The nanobody covered a surface made up of one helix, neighbouring strands and a proline-rich loop on a helix-turn-helix protein from Chromobacteriaceae. All structures and outcomes described here were computed, and none comes from a binding measurement.

Target sequence: MEQQARKAPSPTGQVGEVLNLLRQHAKSGKPLYSLTLTGNYSIPEAASRIHELRGMGFNIISVIHSAVYFRGKERRRVAQYVLGTPEWPRPGYGKVEEAA

Starting nanobody sequence: QVQLQESGGGLVQAGGSLRLSCAASGSLDNVYMMGWYRQAPGKQRELVAAIINGVPPVYANSVKGRFTISRDNAANTVYLQMNSLKPEDTAVYYCNVNILLSEFPGLTYWGQGTQVTVSS

Modelled complex:
């Protein structure tokens, strides 16, 4: 049961691992591709983990690249996941409350 | 401490153009994101466009092809060129700036908002 938290959730497991990787890559400036999650970190359902993080209110932006090089090969239509700001809660999360 | 000065809003006919500016001043040593959110009455605040370190500019689907975000790093100013405006673009537009510290989430700053009203 999600409660009205004053703090961002602290997910565990692969969801938590993906959040930590998003933060690390934001700091380093190195792109975090869907291929990075599956290929380098053995997280086979990367998009599902991102969906779960968004469901918790995290501000995660998807950028679709027509082509990137990954491990020496050109890959097409690759998602890059980027932390937006504010990181949590993303604007509009959790509330239909009358922000108007 | 960061101060944001927004400008460029107003009333415009459908099909017209406006250019929003957001000048940031203060402690700006590690800007991670500069961009624009908007909020129409009765709706949630939504991302419009952003420049985020390490990625191409990001746009909401509803504004792609019509809006262009750009940044003048020397002036720490972000611009939103809004062309082909529609009544659906009517909203308060908020500048958003994030300064990345050693740890996330960093420091997030909001402008006071500027009204854009598009008449049909």

Residues are numbered sequentially along each chain, without an antibody numbering scheme. In the starting model, CDR3 lay against the target's helix and loop, CDR1 reached both, and CDR2 met the strands. Each step was compared with the parent sequence, meaning the best design up to that point.

## Step 1: G54T and V58A

Both edits fell in CDR2, where Gly54 grazed the target's Gln80 and Val58 packed against its Ile61. The variant was predicted to bind much more weakly and was discarded. No reliable pose emerged. Threonine may have strained the loop, or alanine may have left Ile61 uncovered.

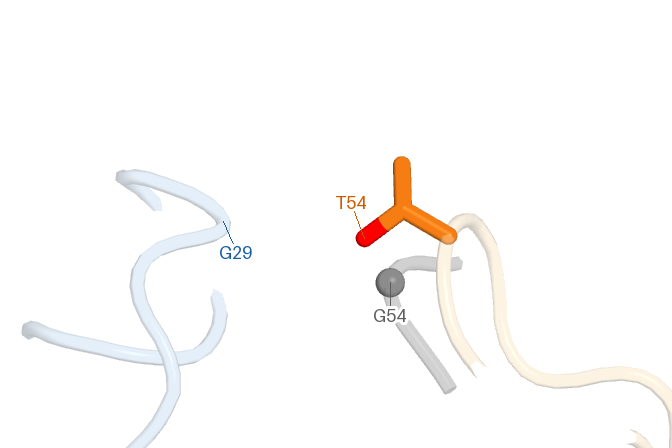
G54T on the parent pose near target Gly29, with the old side chain gray, the new one orange and target residues blue. Here and below, any dashes link polar atoms that lie close in one sampled model; the text follows the consensus of the predictions, so the two can differ.

## Step 2: V55N and F104H

Val55 in CDR2 rested on target Val82, while Phe104 in CDR3 touched target Arg23, Ala26, Lys27 and Leu83. Predicted binding was greatly reduced, and the parent stayed. The variant could not be placed with confidence. Both edits put polar groups at largely nonpolar contacts, so either could have been responsible.

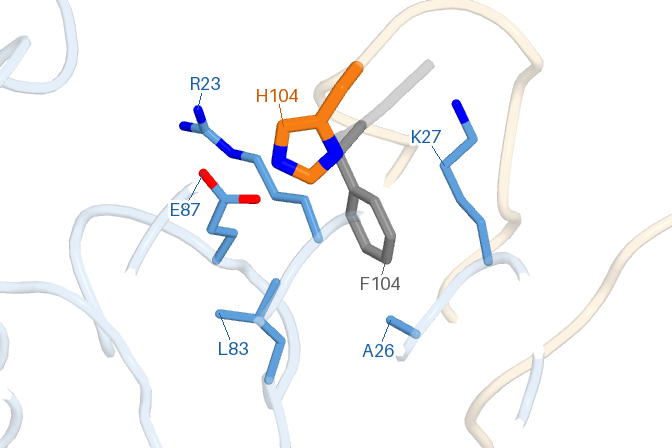
F104H on the parent pose, with target Arg23, Ala26, Lys27, Leu83 and Glu87.

## Step 3: Y32H

Tyr32 in CDR1 packed against target Ala26 and Thr85 and hydrogen-bonded to the Leu83 backbone. With histidine, the nanobody was predicted to bind far more weakly, so tyrosine was kept. The binding mode became uncertain, possibly because the shorter side chain could not reach that backbone.

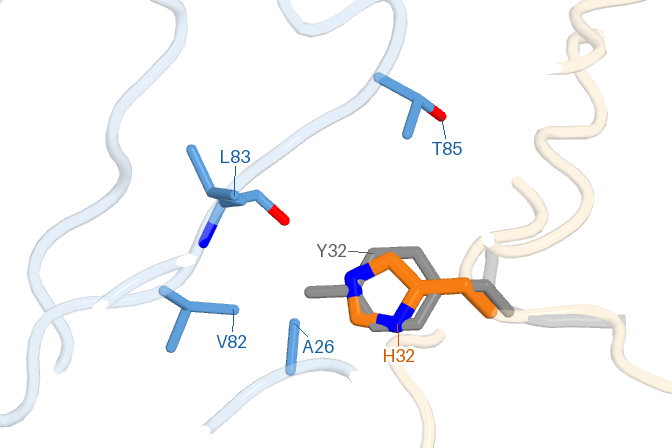
Y32H on the parent pose, with target Ala26, Val82, Leu83 and Thr85.

## Step 4: M33K

Met33 in CDR1 lay over Gly84 and Thr85 of the target loop. The edit sharply reduced predicted binding and was dropped. No dependable complex was obtained. Lysine resembles methionine in length, but its charge was probably costly to bury on this uncharged patch.

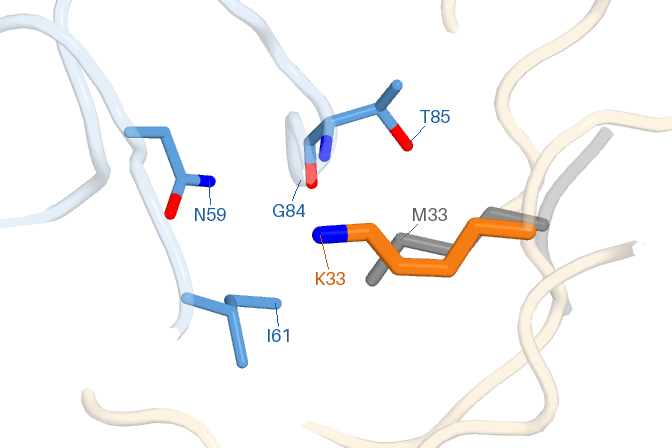
M33K on the parent pose, with target Asn59, Ile61, Gly84 and Thr85.

## Step 5: G54K

This edit changed only Gly54, which made marginal contact with target Gln80. Predicted binding was much reduced, and glycine remained. The model settled on no clear pose. So slight a contact did not explain the loss, but glycine may have allowed a CDR2 turn that other residues adopt poorly.

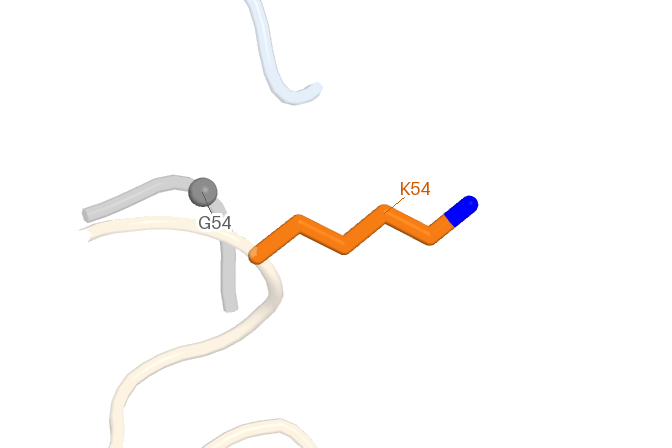
G54K on the parent pose, with no target residue close enough to be drawn.

## Step 6: S102D

Ser102 in CDR3 hydrogen-bonded through its backbone to target Lys27. Predicted binding was essentially unchanged, and the parent was retained. Asp102 made the same bond, suggesting that one small polar residue could stand in for the other. A negative charge near the lysine brought no evident gain.

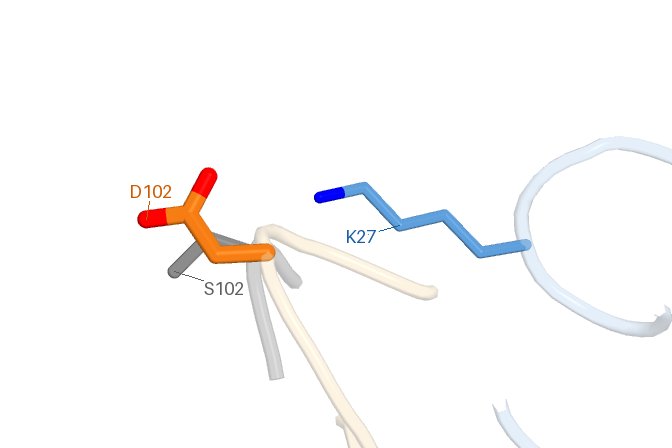
S102D beside target Lys27.

## Step 7: G54D

Aspartate replaced Gly54, at the fringe of the interface by target Gln80. This variant was predicted to bind far more weakly and was set aside. Its placement was unresolved. Since both charges had now fared badly here, loop shape seemed a likelier cause than electrostatics.

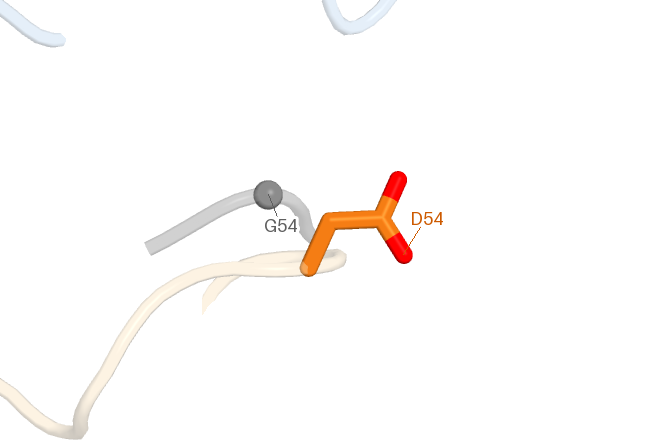
G54D on the parent pose, with no target residue within drawing range.

## Step 8: V58W and S102D

Val58 packed on target Ile61, and the Ser102 backbone bonded to target Lys27. The double variant was predicted to bind more tightly and became the parent sequence, carrying both edits forward.

Trp58 kept the Ile61 contact and added a hydrogen bond to the target's Ser62 backbone, while Asp102 preserved the bond to Lys27. Because S102D alone had been neutral, tryptophan probably supplied the gain. Its broad ring could cover more of the strand while offering a hydrogen-bond donor.

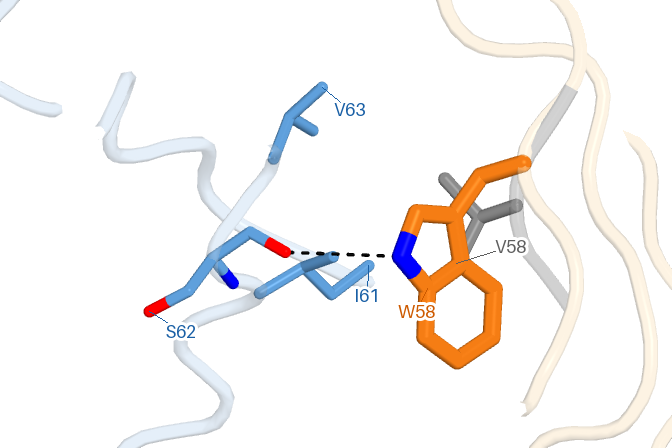
V58W with target Ile61, Ser62 and Val63.

## Step 9: G54L and W58E

In the new parent, Gly54 brushed target Gly29 and Gln80, and Trp58 engaged Ile61 and the Ser62 backbone. Predicted binding was heavily reduced, so neither edit was adopted. No trustworthy pose was found. Glutamate was a poor chemical match for Ile61, although losing the glycine might have been enough.

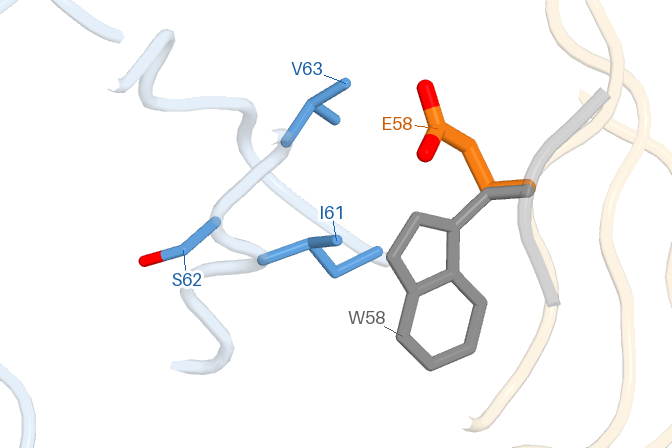
W58E on the parent pose, with target Ile61, Ser62 and Val63.

## Step 10: D102K and F104L

The Asp102 backbone bonded to target Lys27, and Phe104 now sat among target Arg23, Ala26, Leu83 and Glu87. The pair was predicted to bind much more weakly and was rejected. The complex was poorly defined. Lys102 may have been repelled by Lys27, or leucine may have underfilled the ring's site.

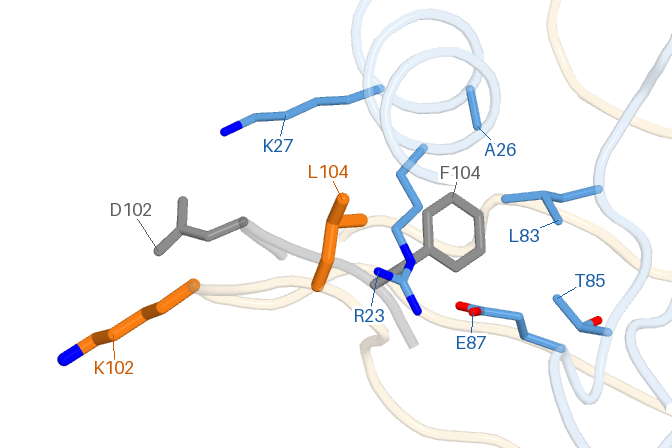
D102K and F104L on the parent pose, with target Arg23, Ala26, Lys27, Leu83, Thr85 and Glu87.

## Step 11: T108S

Thr108 in CDR3 touched target Pro86. Removing its methyl group greatly reduced predicted binding, and threonine was kept. The variant lacked a convincing pose. One small contact hardly accounted for this, and the branched side chain may also have steadied CDR3.

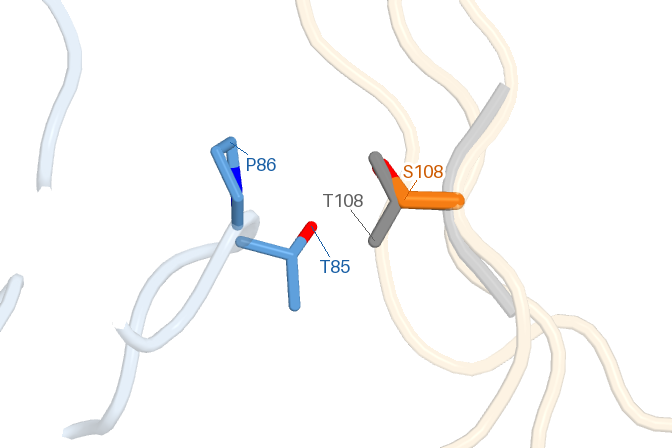
T108S on the parent pose, with target Thr85 and Pro86.

## Step 12: D102G

This edit removed the side chain of Asp102, whose backbone bonded to target Lys27. A large reduction in predicted binding left the parent in place. No pose was well supported. Glycine could in principle make the same bond, but may have left the loop too flexible to present it.

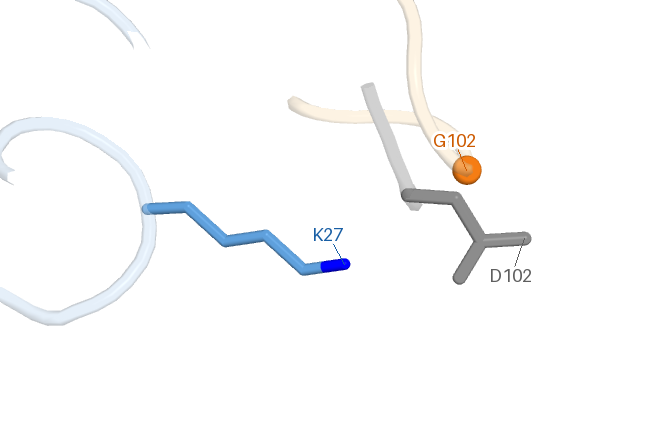
D102G on the parent pose, beside target Lys27.

## Step 13: I52T

Ile52 in CDR2 packed against target Val82. The threonine variant was predicted to bind far more weakly and went no further. Its orientation on the target was uncertain. Threonine retained the branching but was smaller and more polar, which probably suited the valine poorly.

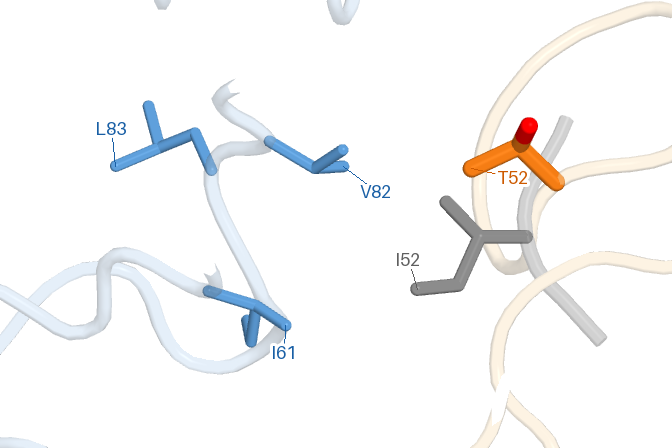
I52T with target Ile61, Val82 and Leu83.

## Step 14: N98P

Asn98 in CDR3 lay against target Thr85. Predicted binding was severely reduced, and asparagine stayed. Modelling gave no reliable arrangement. Proline lacks a backbone NH and restricts the chain, so it may have distorted the base of CDR3.

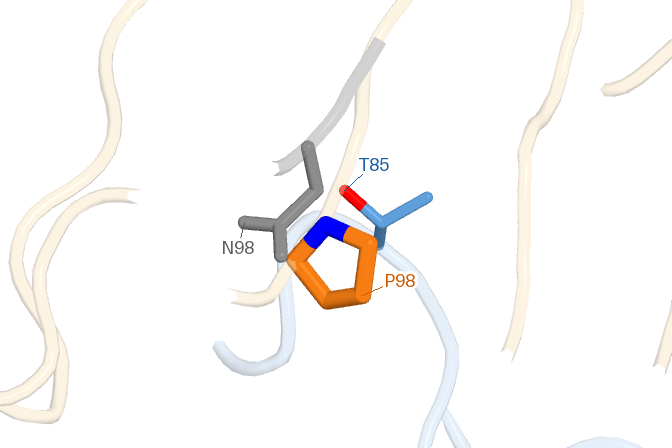
N98P beside target Thr85.

## Step 15: D102I

Isoleucine replaced Asp102, the backbone partner of target Lys27. The result was predicted to bind much more weakly and was not retained. Its pose was doubtful. Taken with the serine, aspartate and glycine results, this suggested that a short polar side chain helped shape the loop.

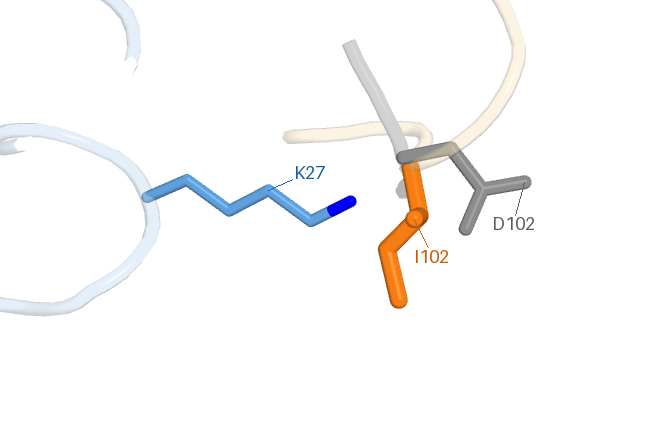
D102I on the parent pose, beside target Lys27.

## Step 16: F104L

Here only Phe104 changed, at its contact with target Arg23, Ala26, Leu83 and Glu87. Predicted binding was again greatly reduced, and the parent stood. The variant had no well-defined pose. Hydrophobicity without a broad, flat ring was apparently insufficient. This edit alone could account for step 10, leaving the effect of Lys102 unknown.

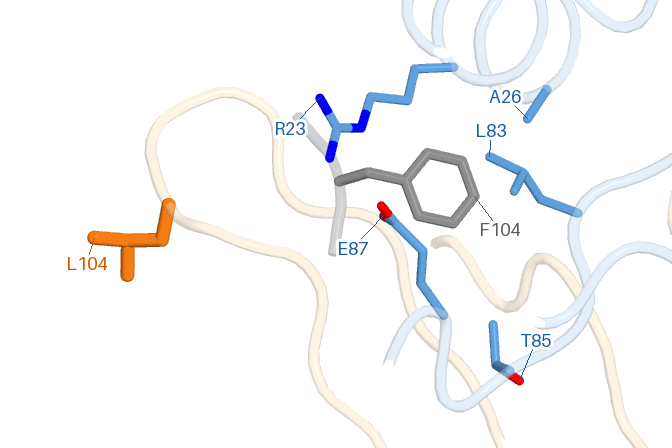
F104L on the parent pose, with target Arg23, Ala26, Leu83, Thr85 and Glu87.

## Step 17: N96F and F104H

Asn96 in CDR3 hydrogen-bonded to target Thr85, and Phe104 packed against target Arg23, Ala26, Leu83 and Glu87. The variant was predicted to bind more weakly, and both edits were dropped.

Phe96 touched Thr85 without a hydrogen bond, and His104 reached only Arg23. Elsewhere, the nanobody's Thr108 gained contact with Thr85, but its Tyr32 stopped packing on Thr85 and its Trp110 left target Pro91. The missing bond and the smaller, more polar ring could both have contributed.

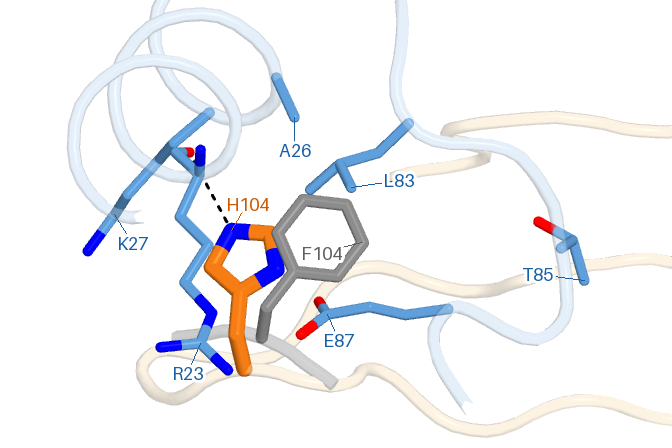
F104H with target Arg23, Ala26, Lys27, Leu83, Thr85 and Glu87.

## Step 18: Y32R and F104Y

Tyr32 packed on target Ala26, Leu83 and Thr85 and bonded to the Leu83 backbone. Phe104 occupied its site by target Arg23, Ala26, Leu83 and Glu87. Predicted binding was reduced, so the parent was kept.

Arg32 retained the Ala26 contact and backbone bond and added a hydrogen bond to Thr85, but lost the packing on Leu83 and Thr85. Tyr104 kept the phenylalanine's contacts and hydrogen-bonded to Glu87. Elsewhere in the nanobody, Met33 shifted from Thr85 to Ile61, Thr108 met Thr85, and Asn96 lost its bond to Thr85. The new hydrogen bonds apparently did not offset this rearrangement, though neither edit was tested alone.

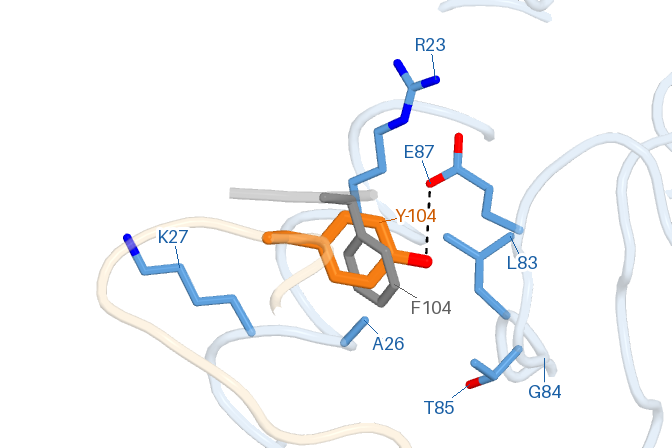
F104Y with target Arg23, Ala26, Lys27, Leu83, Gly84, Thr85 and Glu87.

## Step 19: M33F

Met33 covered target Gly84 and Thr85. With phenylalanine there, predicted binding was improved, and the edit was carried forward. Phe33 touched the same residues, so no new partner explained the gain. A rigid, flat ring probably fitted better over the backbone exposed at the glycine, consistent with the poor showing of charged lysine.

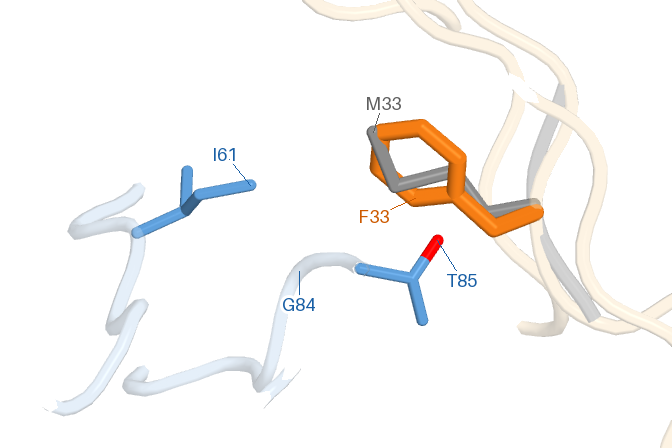
M33F with target Ile61, Gly84 and Thr85.

## What the predictions favor

The best design combined M33F, V58W and S102D. It had a confidently modelled interface and was predicted to bind much more tightly than the starting nanobody.

Final nanobody sequence: QVQLQESGGGLVQAGGSLRLSCAASGSLDNVYFMGWYRQAPGKQRELVAAIINGVPPWYANSVKGRFTISRDNAANTVYLQMNSLKPEDTAVYYCNVNILLDEFPGLTYWGQGTQVTVSS

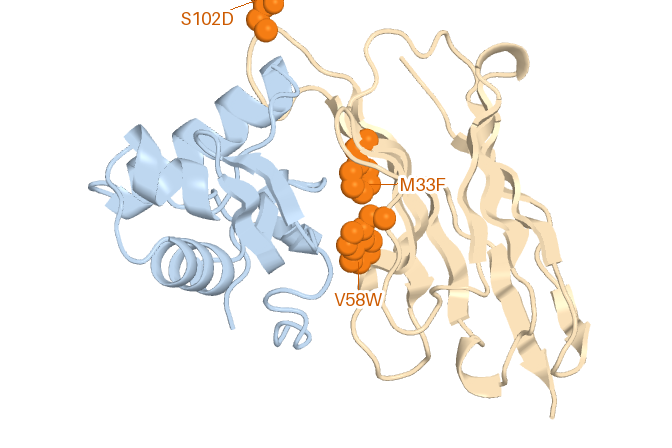
The final complex, with the target pale blue, the nanobody pale orange and side chains that differ from the start as orange spheres.

The target's stretch from Leu83 to Glu87 was central to the modelled interface. The predictions favor a tyrosine at nanobody position 32 to reach the Leu83 backbone, an aromatic ring at 33 over Gly84, and retention of Asn96 and Asn98 against Thr85. The nanobody's Tyr37, Gln44, Arg45 and Trp110 extended the contact around target Asn59, Pro86, Pro91 and Gly92, but were never varied.

On the strands, the predictions favor nonpolar cover, with Ile52 and Val55 on target Val82 and Trp58 on target Ile61. The tryptophan's bond to Ser62 was absent from the final model, so packing may be its more dependable contribution. At the helix, they favor phenylalanine at 104 and serine or aspartate at 102. Gly54 and Thr108 appear worth preserving despite their sparse contacts.

The changes to avoid, by these predictions, are shrinking the aromatic side chains, putting charged or polar groups on the nonpolar contacts, and introducing residues likely to stiffen or loosen the binding loops.